Researcher: The surface this antibody Fv covers, on a bacterial CHY-type domain-containing protein, combines short helical stretches with loops, one rich in glycine and charged residues.

The target is: MSGAAEPAGGAEEPVGGAEDRGGGAADRVGGAEPVRVGDVVVHGVGVDAQTRCAHYAGPNDVLALLFRCCDRWYPCHACHAAVATHDAARWPVADGDAHALLCGRCGRTSTIDEYLGSYACARCGGAFNERCALHHDLYFE

The starting Fv is: VH: EVQLVQSGAEVKKPGSSVKVSCKASGYTFTNYYIHWVRQAPGQGLEWIGEILVYASHVKYNQKFKDRATLTVDKSTSTAYMELSSLRSEDTAVYYCARAPFGYGDDELDVWGQGTLVTVSS VL: DIQMTQSPSSVSASVGDRVTITCKASQSIGNLFAWYQQKPGKSPKLLIYKGDSLTSGVPSRFSDSGSGTDFTLTISSLQPEDFATYFCQQESVKGYTFGGGTKVEIK

Modelled complex:
Amino acid sequence: MSGAAEPAGGAEEPVGGAEDRGGGAADRVGGAEPVRVGDVVVHGVGVDAQTRCAHYAGPNDVLALLFRCCDRWYPCHACHAAVATHDAARWPVADGDAHALLCGRCGRTSTIDEYLGSYACARCGGAFNERCALHHDLYFE
Amino acid sequence: EVQLVQSGAEVKKPGSSVKVSCKASGYTFTNYYIHWVRQAPGQGLEWIGEILVYASHVKYNQKFKDRATLTVDKSTSTAYMELSSLRSEDTAVYYCARAPFGYGDDELDVWGQGTLVTVSS
Amino acid sequence: DIQMTQSPSSVSASVGDRVTITCKASQSIGNLFAWYQQKPGKSPKLLIYKGDSLTSGVPSRFSDSGSGTDFTLTISSLQPEDFATYFCQQESVKGYTFGGGTKVEIK
């Protein structure tokens, strides 16, 4: 196989009508109002009562995170990027005892170490979206 | 139409570097990861790394982490992959591909046309 | 690290035949799995993602099955345009791993 990747007409027919399905911060102005969940207020875009958002709206996307840079709760990294005027800071490894995870089902918080140990709520036992584990590097060192 | 258009073929000497560009159009660039994958002649696909565009957050295949650098220029909707200390084994077609950020899997749904990089003395 | 073993490496078949391609993961991977088609001289194209979701525009003769460690792509009635190499792909926290590929040749 010669590997000749010659130019001209690299345009591929769109696979399945490739659409803009990215979950990044919407360019929308005037996102949804903050939502009270348990004893805290959750900020973001399109946030519902169980902390789903415009970027993560599946049945197990019921987790919000405390961002150490501003001490505010967001359902995801992109929600923080859309609302905040500063970059997100990740939690240092040493801060595993921080109560930085909020369960949208029961409204109680868990520590980072508890969450990373099971990917489920340490209080009510409900599962979170396991695919979020693929992106923990956005939140934790 | 959603497209990723890559820079042209390059011939490089061992020990040098190459920087391949990938220009995105037809979609919101900041809502996606850009992944880089290479294919040596007659071989399979090898993942190099990814960059989450809005955050400029990178993750590398451990094999490449000391030689590969992924960057983006949001103002031109262009992603870049630089590979240094080139060897003959780096001869391959280099692809960029996008994956959605957010709910669901990170599937590579749109690919660039590929850039042949030939490393020879 | 998860290894993906894809078989067969090649197959020759006639138009209308049923073609089956398998991938075996060295560890259970659930449904973090996809299939790609690559025609000669072209970039890969996503066929199936998230276990069984066909990408829009992909013919219904393509299907997949399996879970855990064993996954199968089936072309129920091979067409001339299906001449290509097919790759499976797994995703993990360490990134992406592809199978070695299966070249499908039309007789």

Modeller: All structures and changes in binding here are predictions, not measurements. H: and L: mark the binder's heavy and light chains, target residues have no prefix, and numbering runs sequentially along each chain. Each step is compared with the template, the best design so far.

Researcher: What do L:N31H in CDR-L1 and L:V93P in CDR-L3 do?

Modeller: The pair is predicted to bind better and becomes the template. The contacts don't explain why. The pose shifts, L:H31 only grazes E130 where asparagine made a backbone hydrogen bond to R131, and L:P93 brushes A133 and L134 where valine packed against L134. Proline may stiffen its loop, but neither swap is tested alone.

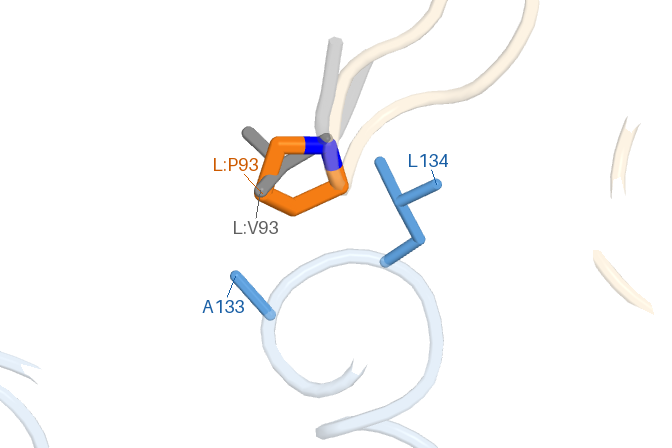
L:V93P beside target A133 and L134, with the old side chain gray, the new one orange and target residues blue. Throughout, dashed lines are the polar contacts of just the one model drawn; the discussion ignores those that don't recur across predictions.

Researcher: And H:Y103H, in CDR-H3?

Modeller: Predicted binding is about the same, so the template stays. Histidine keeps tyrosine's backbone-to-backbone hydrogen bond with H55, which needs no particular ring. The H:D109 salt bridge to R21 opens without evident cost.

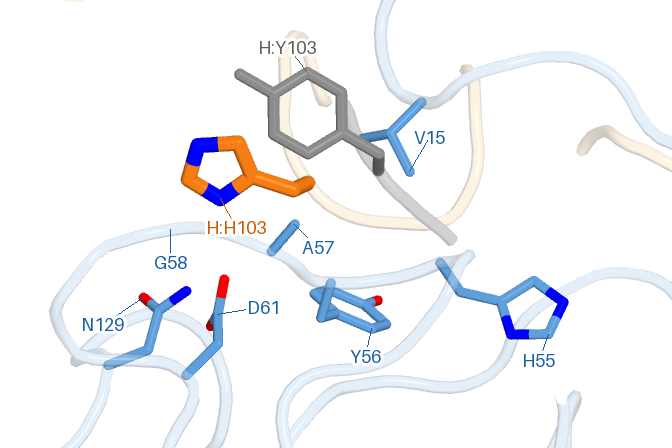
H:Y103H near target H55, Y56, G58 and D61.

Researcher: What about H:T28F in CDR-H1 with H:F101L in CDR-H3?

Modeller: That variant is predicted to bind worse. H:F28 lacks threonine's hydroxyl and loses the hydrogen bonds to D20. H:F101 lay against Y56, A78 and L138, whereas leucine keeps Y56 and meets G3. Bonds to R21 also go, and either swap could be responsible.

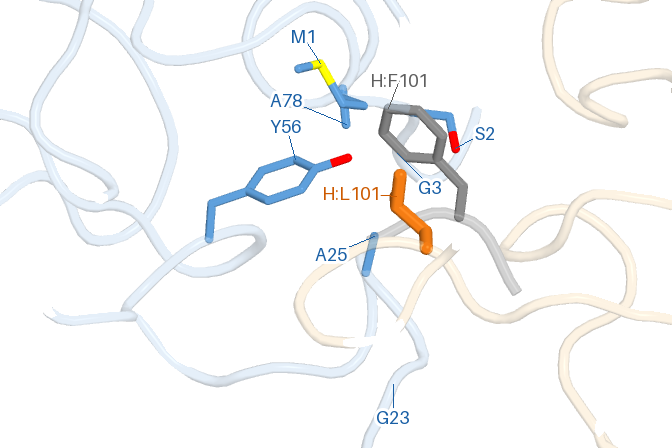
H:F101L with target G3, Y56 and A78.

Researcher: Suppose H:G102Q and H:D109S in CDR-H3 come with L:P93Y.

Modeller: Binding is predicted to be far worse. In the template, H:G102 skims H55 and Y56, H:D109 pairs with R21, and L:P93 lies beside A133 and L134. Larger side chains might crowd the interface, but the variant has no reliable pose to confirm that.

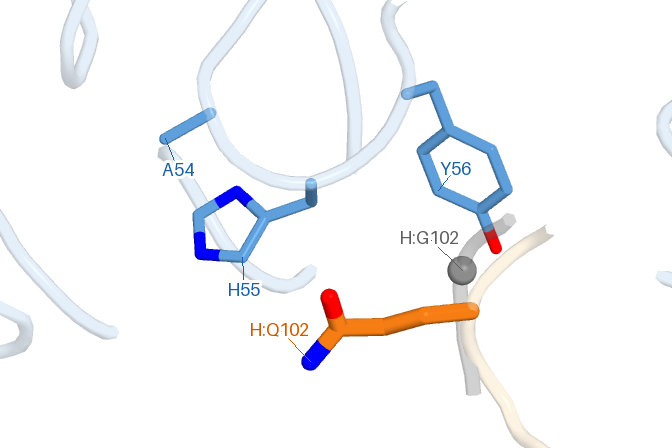
H:G102Q beside target A54, H55 and Y56.

Researcher: How does H:Y54Q in CDR-H2 fare with H:Y103F?

Modeller: It is predicted to bind far worse. H:Y54 rests on helical H77, A78 and A81, hydrogen bonding to H77 and the A78 backbone, while glutamine hardly reaches them. H:F103 also loses the backbone bond to H55, so the blame cannot be assigned.

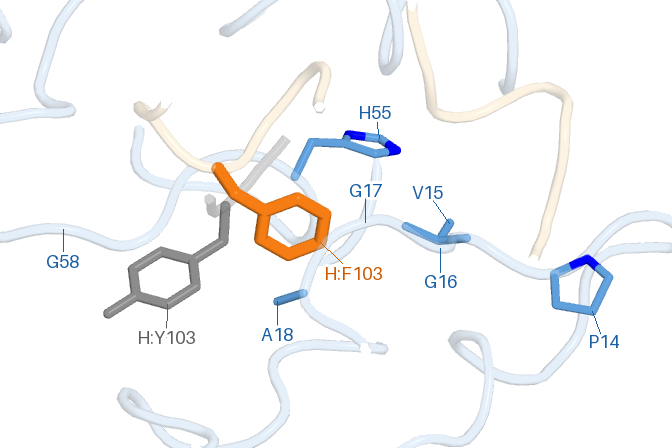
H:Y103F near target A18, H55 and G58.

Researcher: What of H:Y33G alone, in CDR-H1?

Modeller: Far worse binding is predicted. Tyrosine both packs against H135 and hydrogen bonds to it. No dependable pose emerges for glycine, but losing the ring and hydroxyl is the likely cause.

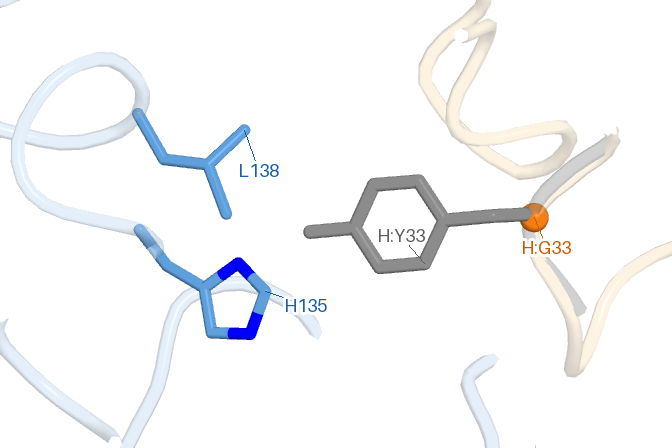
H:Y33G laid onto the earlier design's pose, by target H135 and L138.

Researcher: Take H:N31Q in CDR-H1, H:Y103T and the framework swap L:Y49W.

Modeller: Together they leave predicted binding roughly level. H:Q31 trades packing on G24 for a glancing contact with G10, and L:W49 newly brushes R131. H:T103 keeps the backbone bond to H55 and adds a side-chain bond, perhaps offsetting those lost at D20 and R21.

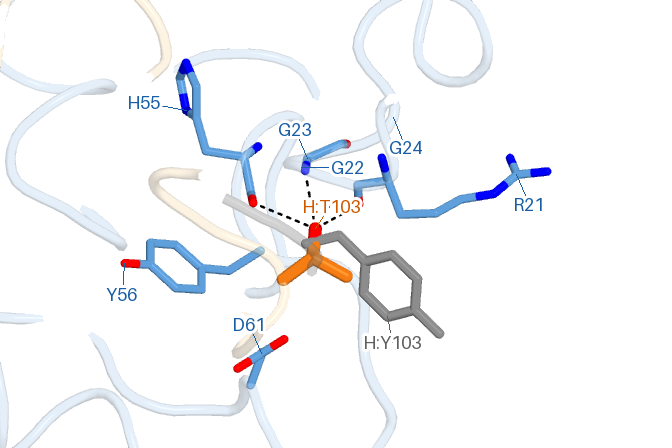
H:Y103T with target R21, H55, Y56 and D61.

Researcher: And H:G104E, in CDR-H3?

Modeller: The prediction hardly moves. Glycine has no steady contact here, and glutamate only skirts R131, forming no salt bridge despite their opposite charges.

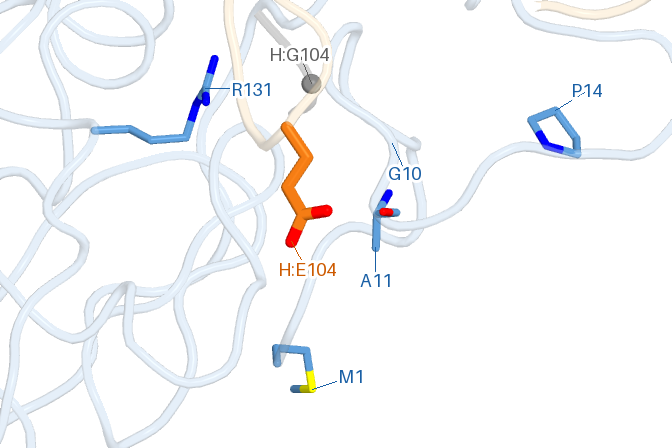
H:G104E near target P14 and R131.

Researcher: What happens with H:L52W in CDR-H2 plus H:Y103S?

Modeller: This pair is predicted to bind worse. Tryptophan keeps leucine's contact with L138 and hydrogen bonds to H77, but H:Y54 loses its hold on H77 and the A78 backbone. Since H:S103 bonds to H55 much as threonine does, the bulky tryptophan displacing H:Y54 is a plausible, unproven cause.

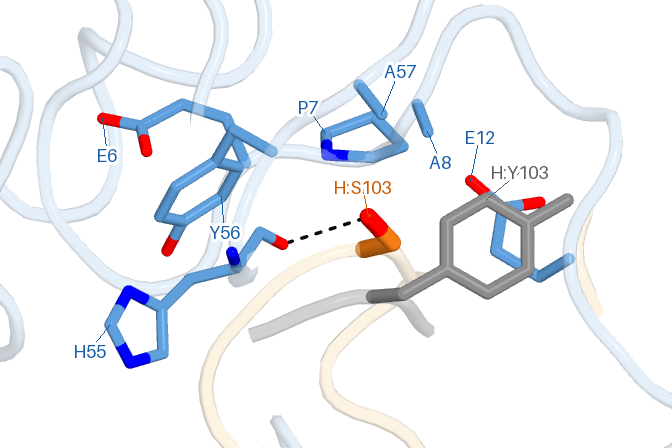
H:Y103S beside target H55, Y56 and A57.

Researcher: How about H:Y54T by itself?

Modeller: It is predicted to bind far worse, with no trustworthy pose. Threonine has a hydroxyl but is probably too short to replace tyrosine across H77, A78 and A81. The glutamine variant also fits a need for that ring.

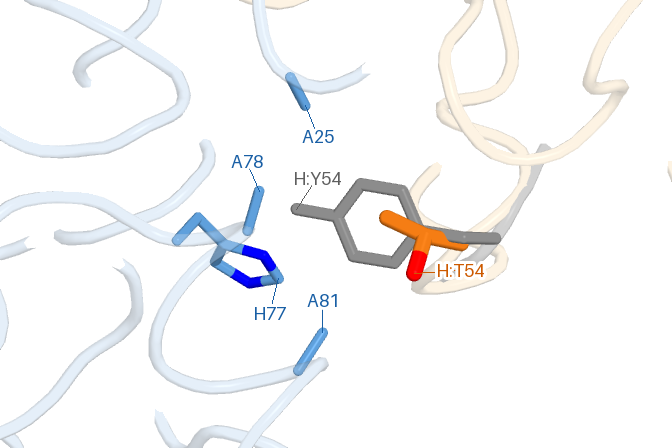
H:Y54T with target H77, A78 and A81.

Researcher: What does L:E91L do in CDR-L3?

Modeller: Expected binding stays much the same. Leucine gives up the salt bridge to R131 but still lies against L134, and L:P93 settles onto A133. Nonpolar packing may compensate for the lost charge.

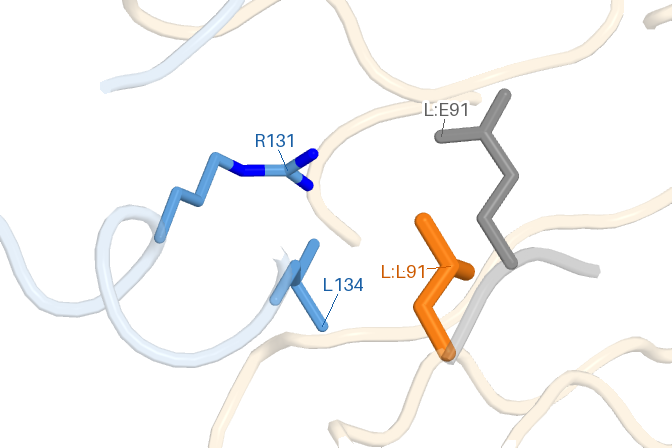
L:E91L beside target R131 and L134.

Researcher: And H:D105G with H:D109N, both in CDR-H3?

Modeller: No real change is predicted, so the template still carries only the first step's swaps. Salt bridges to R131 and R21, respectively, disappear, along with CDR-H1 bonds to D20 and R21. The contacts don't explain this tolerance, though exposed salt bridges often contribute little.

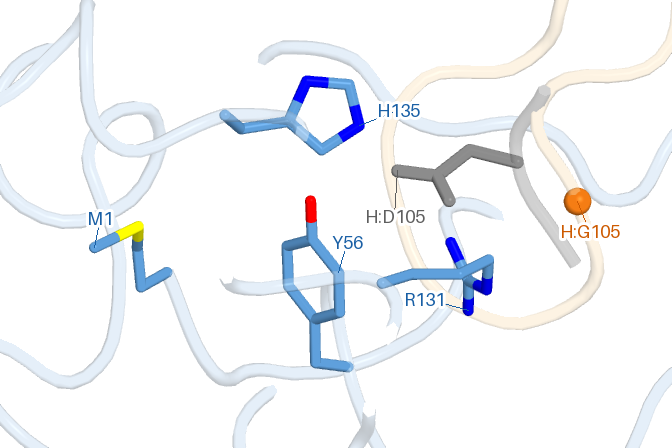
H:D105G near target Y56, R131 and H135.

Researcher: What if H:D105G comes with L:H31N and, in CDR-L2, L:T55Q?

Modeller: That combination is predicted to bind better, and all three swaps enter the template. The restored L:N31 regains its backbone bond to R131, H:G105 loses the salt bridge there, and neither L:T55 nor L:Q55 has a lasting contact. CDR-H1 again loses bonds to D20 and R21. No single swap can take the credit.

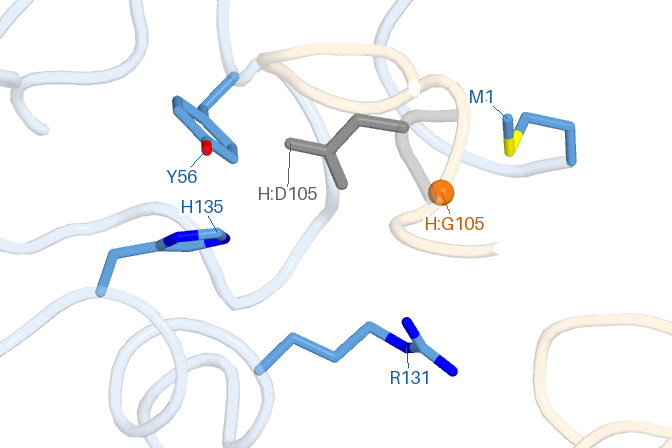
H:D105G with target Y56, R131 and H135 around it.

Researcher: How does H:P100L in CDR-H3 do?

Modeller: Better binding is predicted, and it joins the template. Proline has no stable contact in the preceding template, whereas leucine packs against R21, probably along the nonpolar part of its side chain. In the shifted pose, H:T28 regains its bonds to D20 and H:Y32 bonds to the E19 backbone, although L:K50 leaves R131.

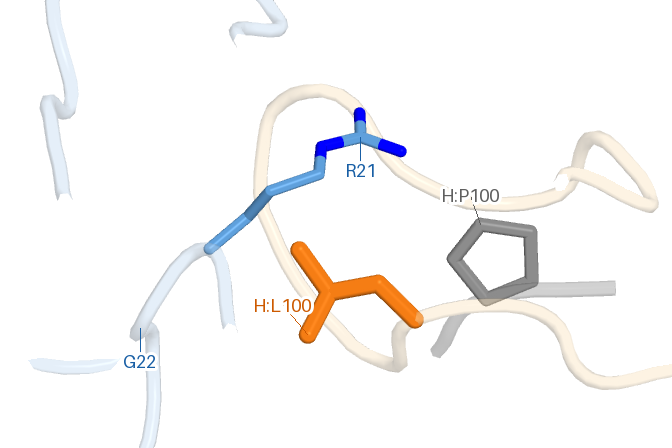
H:P100L beside target R21 and G22.

Researcher: And L:S56G, in CDR-L2?

Modeller: It is predicted to bind about as well, and is not kept. Serine makes no consistent contact and glycine merely grazes G9, suggesting a peripheral position. H:Y32 loses its E19 bond without apparent penalty.

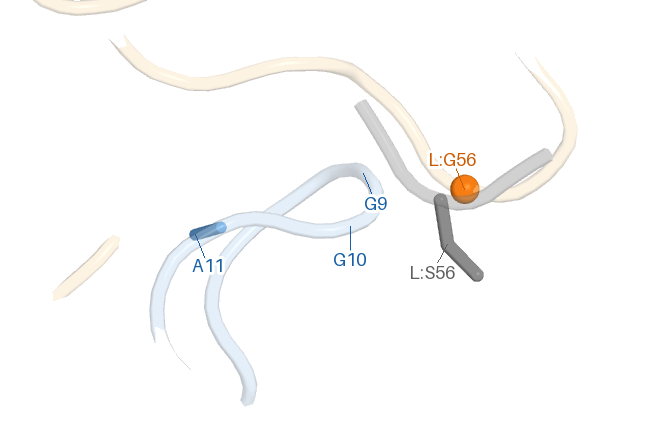
L:S56G near target G9, G10 and A11.

Researcher: What about H:G102S with H:Y103M?

Modeller: The prediction is far worse binding. Where glycine made only light contact, serine meets A5 and forms a backbone bond to Y56. Methionine keeps Y56 but loses tyrosine's H55 bond and its packing on G58 and P59. Bonds to E19 and D20 also go. The loop may need glycine's flexibility, though neither swap is isolated.

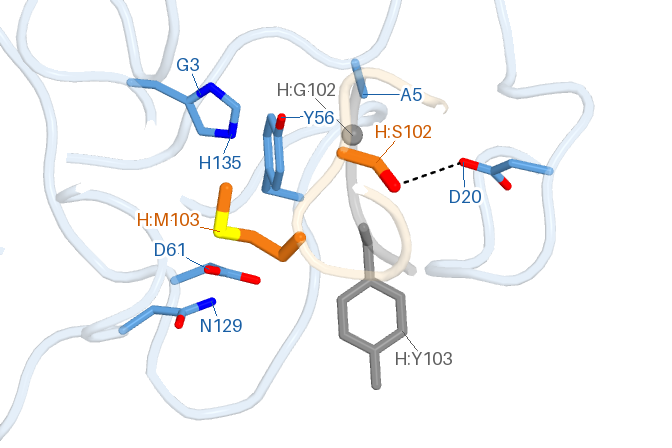
H:Y103M and H:G102S near target A5, Y56 and D61, with the old binder laid onto the new pose.

Researcher: Which design is best overall?

Modeller: The one carrying H:P100L, H:D105G, L:T55Q and L:V93P. It is predicted to bind far better than the start, with a confidently modelled interface.

Its sequence is: VH: EVQLVQSGAEVKKPGSSVKVSCKASGYTFTNYYIHWVRQAPGQGLEWIGEILVYASHVKYNQKFKDRATLTVDKSTSTAYMELSSLRSEDTAVYYCARALFGYGGDELDVWGQGTLVTVSS VL: DIQMTQSPSSVSASVGDRVTITCKASQSIGNLFAWYQQKPGKSPKLLIYKGDSLQSGVPSRFSDSGSGTDFTLTISSLQPEDFATYFCQQESPKGYTFGGGTKVEIK

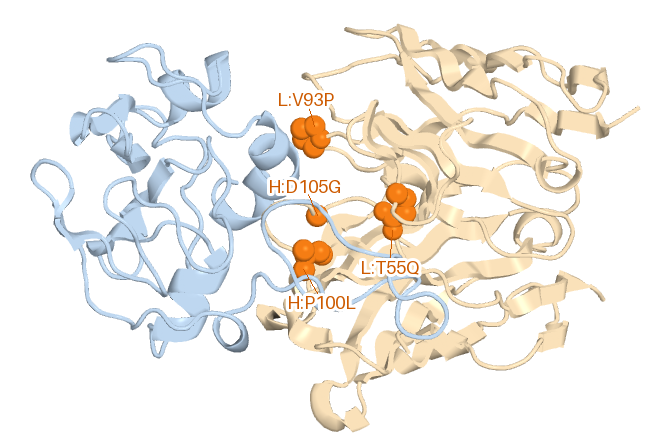
The final complex, with the target pale blue, the binder pale orange and side chains that differ from the start as orange spheres.

Researcher: So what does this target want from a binder?

Modeller: The predictions most clearly favor tyrosines that both pack and hydrogen bond on the helices: H:Y33 at H135, and H:Y54 at H77, A78 and A81. They also favor nonpolar H:L100 against R21. Less directly, combined swaps support a small hydroxyl at H:T28 for D20, a moderate hydrophobe at H:L52 for L138, aromatic H:F101 near Y56, and glycine at H:G102. At H:Y103, the tolerated replacements preserve the backbone bond to H55.

In the best model, H:D106, H:E107 and L:E91 pair with R131, L:N31 bonds to it through the backbone, H:K59 pairs with D137, and L:P93 rests on A133. Several salt bridges appear dispensable, however, and an extra acid at H:G104 brings no predicted gain. Avoid shrinking H:Y33 or H:Y54, and be wary of bulk that displaces H:Y54 or pulls CDR-H3 away from H55.